Scientist: What is the glutamate that sits among the tyrosines on this target's strands?

Colleague: It belongs to a Clostridium YmaF family protein, or possibly one domain of it, and in the starting model two nanobody loops hydrogen-bond to it. The structures and binding effects here all come from prediction, with no laboratory measurement behind them.

Scientist: The target sequence is MEKHSHAYSGSTTYNDGHIHHYGGVTAKAKSGVPHCHYMEGTTTYYEDHEHEYCTKTGPVIMLPNGLHYHYFETRVKLADGHIHYISGFTSAD

The starting nanobody is QVQLVESGGGLVQAGGSLRLSCAASGFTVSDFAMYWYRQAPGKEREWVAAIFSRIDLTEYADSVKGRFTISRDNAKNTVYLQMNSLKPEDTAVYYCYVYIDEDYWGQGTQVTVSA

Here is the predicted structure of the unmutated complex.
Amino acid sequence: MEKHSHAYSGSTTYNDGHIHHYGGVTAKAKSGVPHCHYMEGTTTYYEDHEHEYCTKTGPVIMLPNGLHYHYFETRVKLADGHIHYISGFTSAD
Amino acid sequence: QVQLVESGGGLVQAGGSLRLSCAASGFTVSDFAMYWYRQAPGKEREWVAAIFSRIDLTEYADSVKGRFTISRDNAKNTVYLQMNSLKPEDTAVYYCYVYIDEDYWGQGTQVTVSA
Repeated sequence: MEKHSHAYSGSTTYNDGHIHHYGGVTAKAKSGVPHCHYMEGTTTYYEDHEHEYCTKTGPVIMLPNGLHYHYFETRVKLADGHIHYISGFTSAD
Repeated sequence: QVQLVESGGGLVQAGGSLRLSCAASGFTVSDFAMYWYRQAPGKEREWVAAIFSRIDLTEYADSVKGRFTISRDNAKNTVYLQMNSLKPEDTAVYYCYVYIDEDYWGQGTQVTVSA
């Protein structure tokens, strides 16, 4: 069956005096049925650390043109004694 | 320990209403996206509704849009699913769900809608 993925990028919330950036491509999921995507990665390295994240997007959000995208939000893993949150929308596919 | 406990299920006639509750412990419901899923006999578990924490957004499966409403009460650390205009097709076990580094599911609450 056909599968697809989405691109994403953004900045973390501000905490401990800084932010990080992140970006990547979600894991693939089956097209044409209700679904979510797993996404995982590592933020940019800054202030001598980085944060890992692993989560699942929210469900399909349909656009009028028949393309769809997903909202995501999660807490990054603890590093250097603190955390940040990431949130945003994936690219349309 | 993350725990999710659903309640409020029962037997109801078509056209009726029920409100499900998901009491959470071990985390704050306002910090994470929260979801309702359901599973009918012989079918795969399907997503029903979502409420997000970082943006004021709720989303629903097409089959329940306009009939179901997800909400939360942060003071009680509880998520709700208000189900109106119930149909026999809504008969299922309903599960509360959150992802915090891994999947967490409640035990489920049975909803049975008679014709």

Numbering runs sequentially along each chain, with no antibody scheme. The first trial is p.Phe52Tyr in CDR2, where the phenylalanine lies against target Gly58, Tyr71 and that glutamate, Glu73. What happens?

Colleague: It comes out ahead in the prediction and becomes the baseline. The ring keeps Tyr71 and Glu73, while binder Tyr35 takes over the Gly58 contact. A hydroxyl may suit this partly polar spot, though no new hydrogen bond appears.

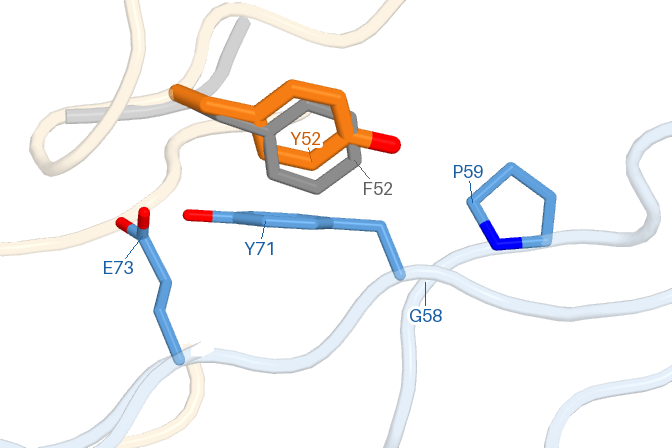
The p.Phe52Tyr site with target Gly58, Pro59, Tyr71 and Glu73, showing the old side chain in gray, the new in orange and the target in blue. Each close-up shows one of several predicted models, with close polar atoms joined by dashes; some don't hold up in repeat predictions, and the text doesn't count them.

Scientist: In CDR3, Tyr99 rests on target Tyr38, Cys54, Thr55 and Lys56. What does p.Tyr99Asn do?

Colleague: Predicted affinity is lower. Asparagine hydrogen-bonds to Thr55 but loses the other three, so one polar bond probably cannot replace the ring's broad coverage.

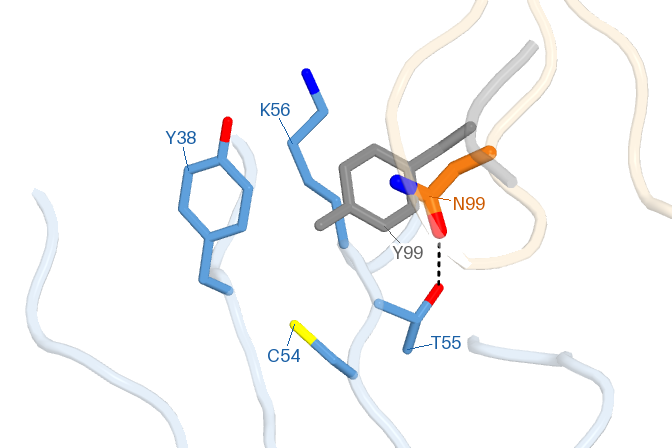
Close-up of p.Tyr99Asn with target Tyr38, Cys54, Thr55 and Lys56.

Scientist: Ile55 in CDR2 leans on target Tyr71. How does p.Ile55Gly fare?

Colleague: It falls far behind in the prediction. Glycine makes no lasting contact, binder Arg54 loses its packing against target Glu73 and Tyr85, and binder Phe32 leaves target Arg75. The isoleucine may brace the whole loop.

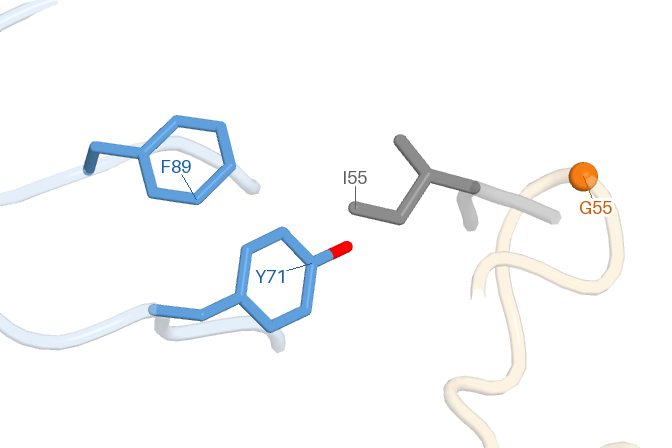
The p.Ile55Gly site with target Tyr71 and Phe89.

Scientist: Next door, Arg54 bonds through its backbone to target Glu73 and lies along Glu73, Tyr85 and Ser87. What about p.Arg54Asn?

Colleague: It is predicted to bind much worse. The backbone bond survives, but asparagine misses Tyr85, and binder Phe32 again loses target Arg75. Reach seems to matter, and perhaps positive charge near the glutamate.

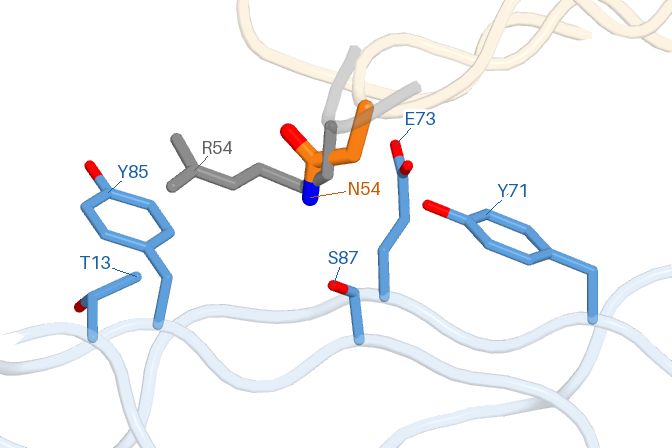
Close-up of p.Arg54Asn with target Thr13, Tyr71, Glu73, Tyr85 and Ser87.

Scientist: And p.Ile55Ser, replacing the isoleucine against target Tyr71?

Colleague: That ranks lower. Serine still touches Tyr71, and binder Leu57 picks up target Phe89, but a small polar group is probably a poor substitute for hydrocarbon against an aromatic ring.

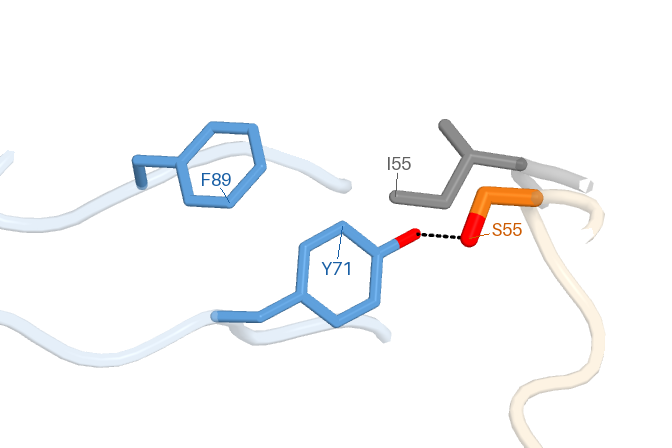
The p.Ile55Ser site with target Tyr71 and Phe89.

Scientist: Asp31 in CDR1 only grazes target Tyr85. Does p.Asp31Val change anything?

Colleague: Predicted binding is about the same, so the aspartate stays. Valine does settle against Tyr85, but that contact apparently adds little.

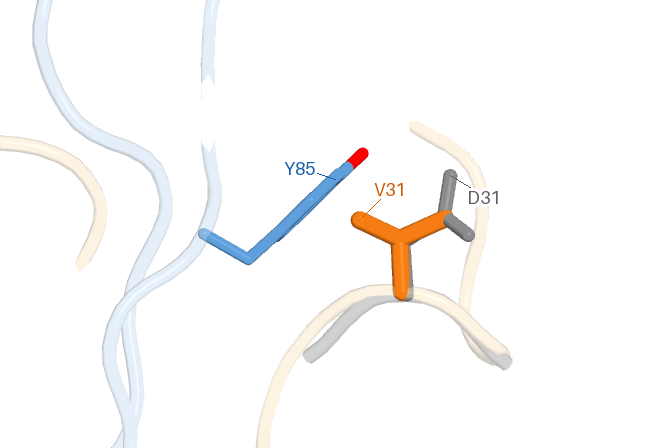
Close-up of p.Asp31Val with target Tyr85.

Scientist: Asp101 in CDR3 just brushes target Cys54 and Lys77. What comes of p.Asp101Phe?

Colleague: It is more likely to bind, by the model, and is carried forward. The ring lies against target Tyr53, Cys54 and Lys77. Elsewhere, binder Asp31 gains a salt bridge to target Arg75 and a hydrogen bond to Tyr85, while binder Tyr35 loses target Gly58. The benefit could come from the ring, from shedding a charge near target Glu52, or from that shift in fit.

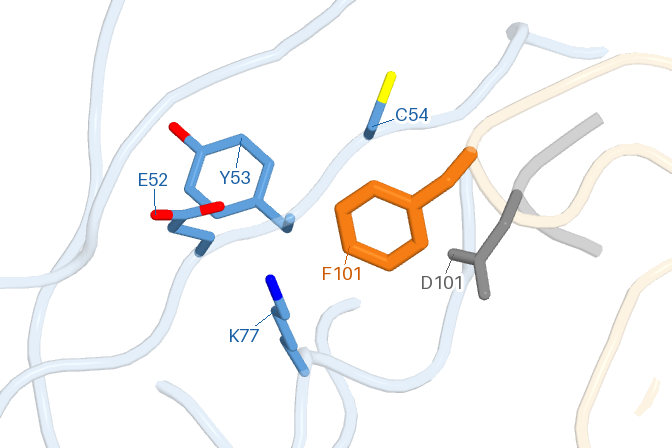
The p.Asp101Phe site with target Glu52, Tyr53, Cys54 and Lys77.

Scientist: Glu59 in CDR2 sits against target Pro59. What is the result of p.Glu59Gln?

Colleague: Predicted affinity is higher, making this the new baseline. Glutamine keeps that contact and hydrogen-bonds to the backbone of target Pro59 and Val60. Its amide can donate hydrogen bonds, which a charged carboxylate cannot, and that plausibly suits this loop. Binder Tyr52 also reaches target Gly58, and binder Leu57 reaches Tyr71.

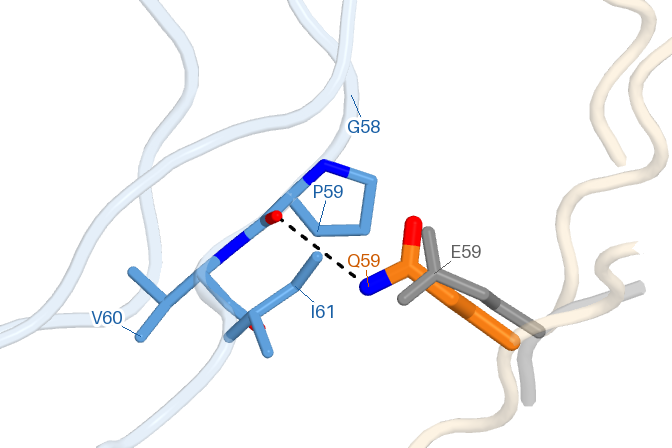
Close-up of p.Glu59Gln with target Gly58, Pro59, Val60 and Ile61.

Scientist: Ile55 now touches both Tyr71 and Phe89 of the target. How does p.Ile55Gly do on this baseline?

Colleague: It ranks far lower here too. Glycine holds neither ring, and binder Asp31 and Arg54 both lose packing against target Tyr85. A hydrogen bond gained between binder Ser53 and target Glu73 evidently does not compensate.

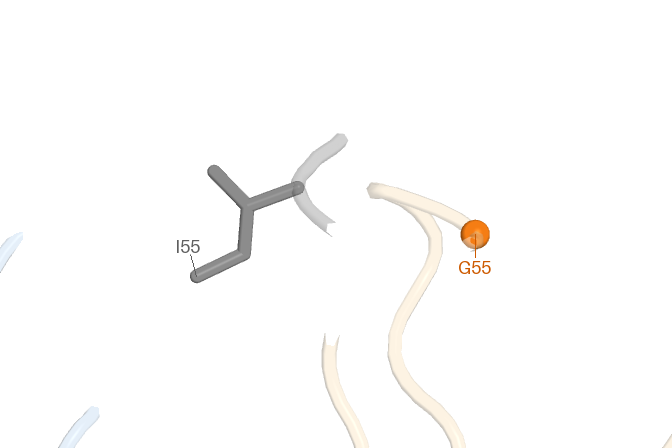
The p.Ile55Gly site, with the old binder laid onto the new pose and no target residue close enough to draw.

Scientist: What if p.Ile55Tyr puts a ring where the isoleucine meets those two target rings?

Colleague: The design is much less likely to bind, by the model. Tyrosine only skims target Tyr71 and Ser87, while binder Asp31 loses target Tyr85 and binder Phe101 loses Tyr53. With glycine and serine also behind, I infer that the spot favors a compact hydrophobic side chain.

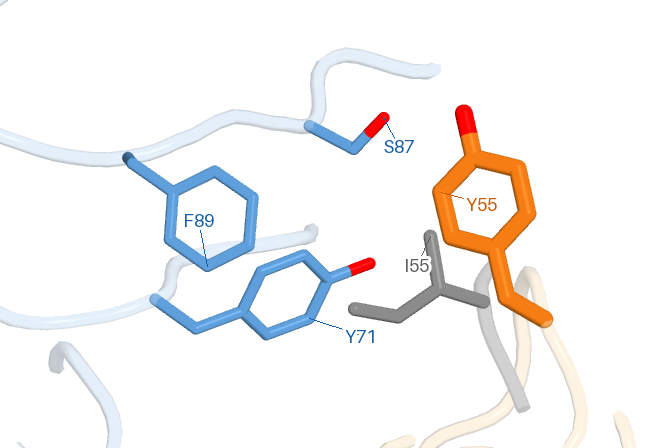
Close-up of p.Ile55Tyr with target Tyr71, Ser87 and Phe89.

Scientist: Phe101 covers target Tyr53, Cys54 and Lys77. And with p.Phe101His?

Colleague: The two are roughly level in the prediction, and phenylalanine stays. Histidine keeps only Lys77, so the earlier gain may owe more to replacing aspartate with a ring of some kind than to covering Tyr53 and Cys54.

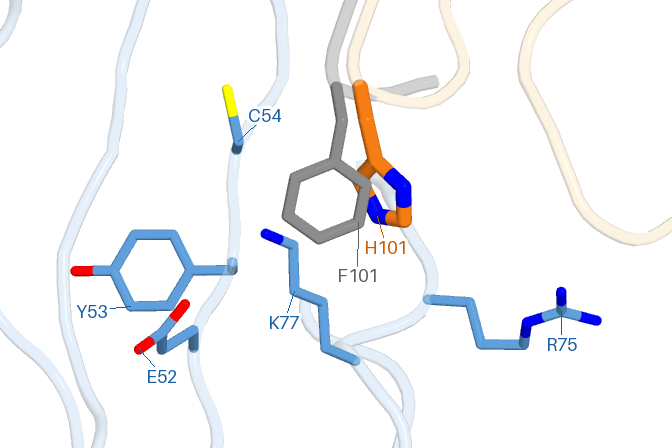
The p.Phe101His site with target Glu52, Tyr53, Cys54, Arg75 and Lys77.

Scientist: In CDR1, Phe32 lies against target Arg75. What does p.Phe32Tyr bring?

Colleague: No clear change in predicted affinity, so it is not kept. Tyrosine makes the same contact, suggesting that the ring does the work and the hydroxyl is merely tolerated.

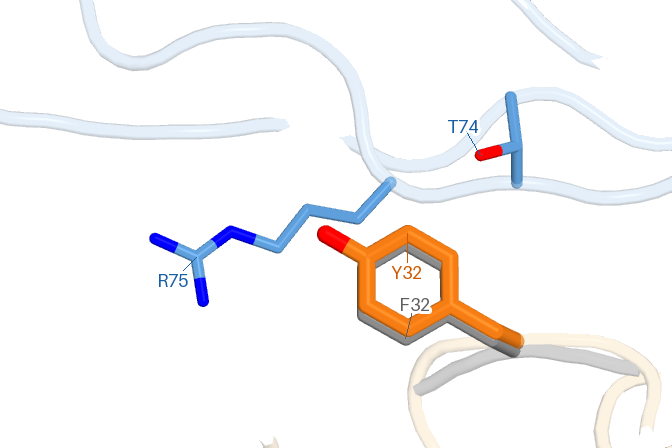
Close-up of p.Phe32Tyr with target Thr74 and Arg75.

Scientist: Tyr35, also in CDR1, is at the fringe of target Lys56, Thr57, Gly58 and Pro59. How about p.Tyr35Trp?

Colleague: It ranks about the same, and the baseline stands. Tryptophan only grazes Lys56 and Thr57, and binder Tyr52 loses target Gly58. The larger ring seems to find nothing more to hold.

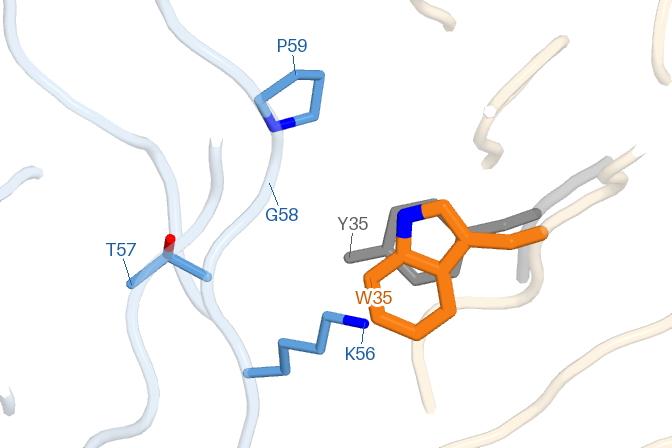
The p.Tyr35Trp site with target Lys56, Thr57, Gly58 and Pro59.

Scientist: Tyr97 in CDR3 hydrogen-bonds to target Lys56 and rests against it. What follows from p.Tyr97Asn?

Colleague: It is predicted to bind better and becomes the baseline. Asparagine keeps the hydrogen bond with less bulk. Binder Tyr35 now meets Lys56, binder Phe101 reaches target Glu52, and binder Asp103 hydrogen-bonds to target Tyr38, although binder Tyr52 gives up target Gly58. The smaller residue may let its neighbors settle closer.

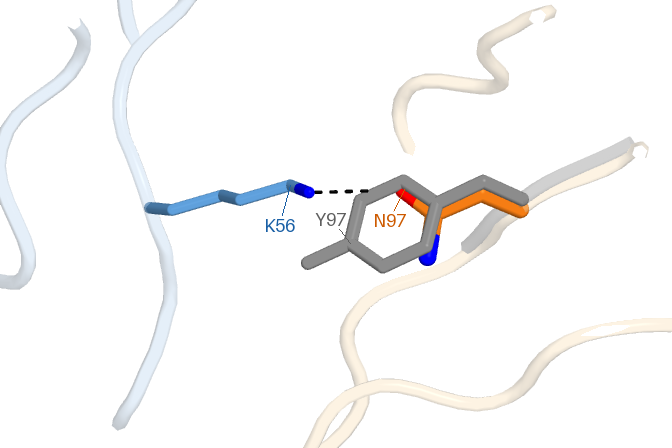
Close-up of p.Tyr97Asn with target Lys56.

Scientist: Arg54 still spans target Glu73, Tyr85 and Ser87. How does p.Arg54Tyr compare?

Colleague: It comes out behind in the prediction. Tyrosine keeps those partners and the backbone bond, and even adds target Thr74, so the contacts don't explain the drop. Both asparagine and tyrosine lack arginine's charge, which may matter beside Glu73.

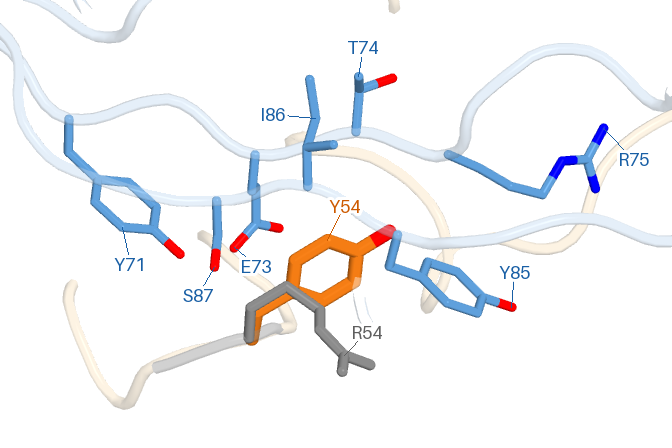
The p.Arg54Tyr site with target Tyr71, Glu73, Thr74, Arg75, Tyr85, Ile86 and Ser87.

Scientist: And p.Tyr99Trp, where tyrosine covers target Tyr38, Cys54, Thr55 and Lys56?

Colleague: Predicted affinity is far lower. Tryptophan retains those contacts and adds a hydrogen bond to the Cys54 backbone. However, binder Asp31 loses target Tyr85 and binder Tyr35 loses Lys56, while binder Ala33 gains target Glu73. The extra bulk may shift the nanobody, so tyrosine looks better sized than either replacement.

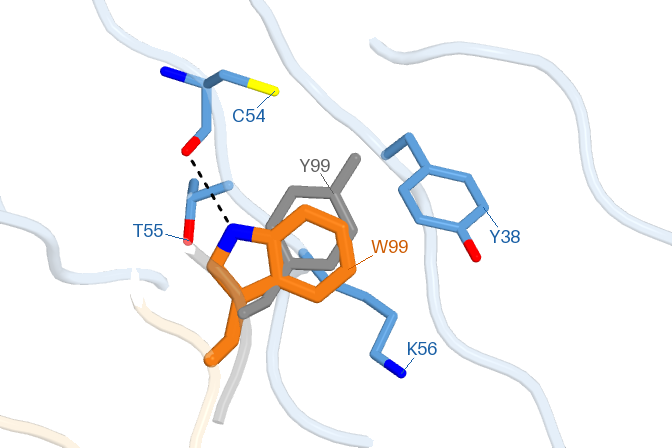
Close-up of p.Tyr99Trp with target Tyr38, Cys54, Thr55 and Lys56.

Scientist: What does p.Phe32Ile do, replacing the ring against target Arg75?

Colleague: It is predicted to bind far worse. Isoleucine leaves Arg75 and only brushes target Glu73. Binder Ala33 gains Glu73, but binder Asp31 loses both its salt bridge to Arg75 and its hold on target Tyr85. Since tyrosine is tolerated, a flat aromatic face against the arginine is probably what counts.

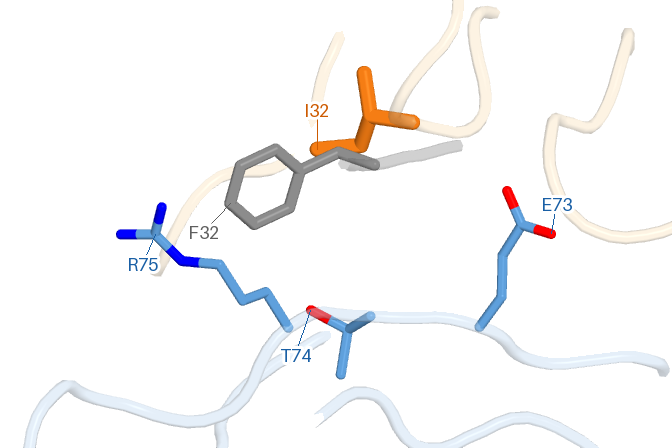
The p.Phe32Ile site with target Glu73, Thr74 and Arg75.

Scientist: Which design is best overall?

Colleague: The one combining p.Phe52Tyr, p.Glu59Gln, p.Tyr97Asn and p.Asp101Phe. It ranks far higher than the start, with a confidently predicted interface, though whether it really binds is unknown.

Its sequence is QVQLVESGGGLVQAGGSLRLSCAASGFTVSDFAMYWYRQAPGKEREWVAAIYSRIDLTQYADSVKGRFTISRDNAKNTVYLQMNSLKPEDTAVYYCNVYIFEDYWGQGTQVTVSA

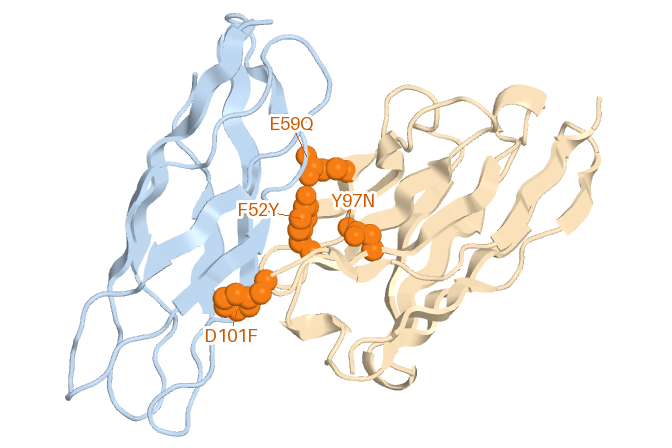
The whole final complex, with the target pale blue, the binder pale orange and side chains that differ from the start as orange spheres.

Scientist: So what does this target want from a binder?

Colleague: Around target Glu73 and Tyr71, the predictions favor backbone hydrogen bonds from binder Ser53 and Arg54, with tyrosine at 52, arginine's long charged side chain at 54 and compact, hydrophobic isoleucine at 55. Target Arg75 suits an aromatic ring at binder 32, with Asp31 forming a salt bridge alongside. The target's Pro59 loop suits a neutral amide at binder 59, next to the framework contact from Trp47.

In CDR3, they favor tyrosine at 99, a ring in place of aspartate at 101, and a small polar residue at 97, which joins binder Tyr37 and Asp103 in holding target Lys56. They disfavor shrinking or enlarging binder 55 or 99, replacing Arg54, and removing the ring at 32. Added local contacts are no guarantee, especially when the substitution loosens contacts elsewhere.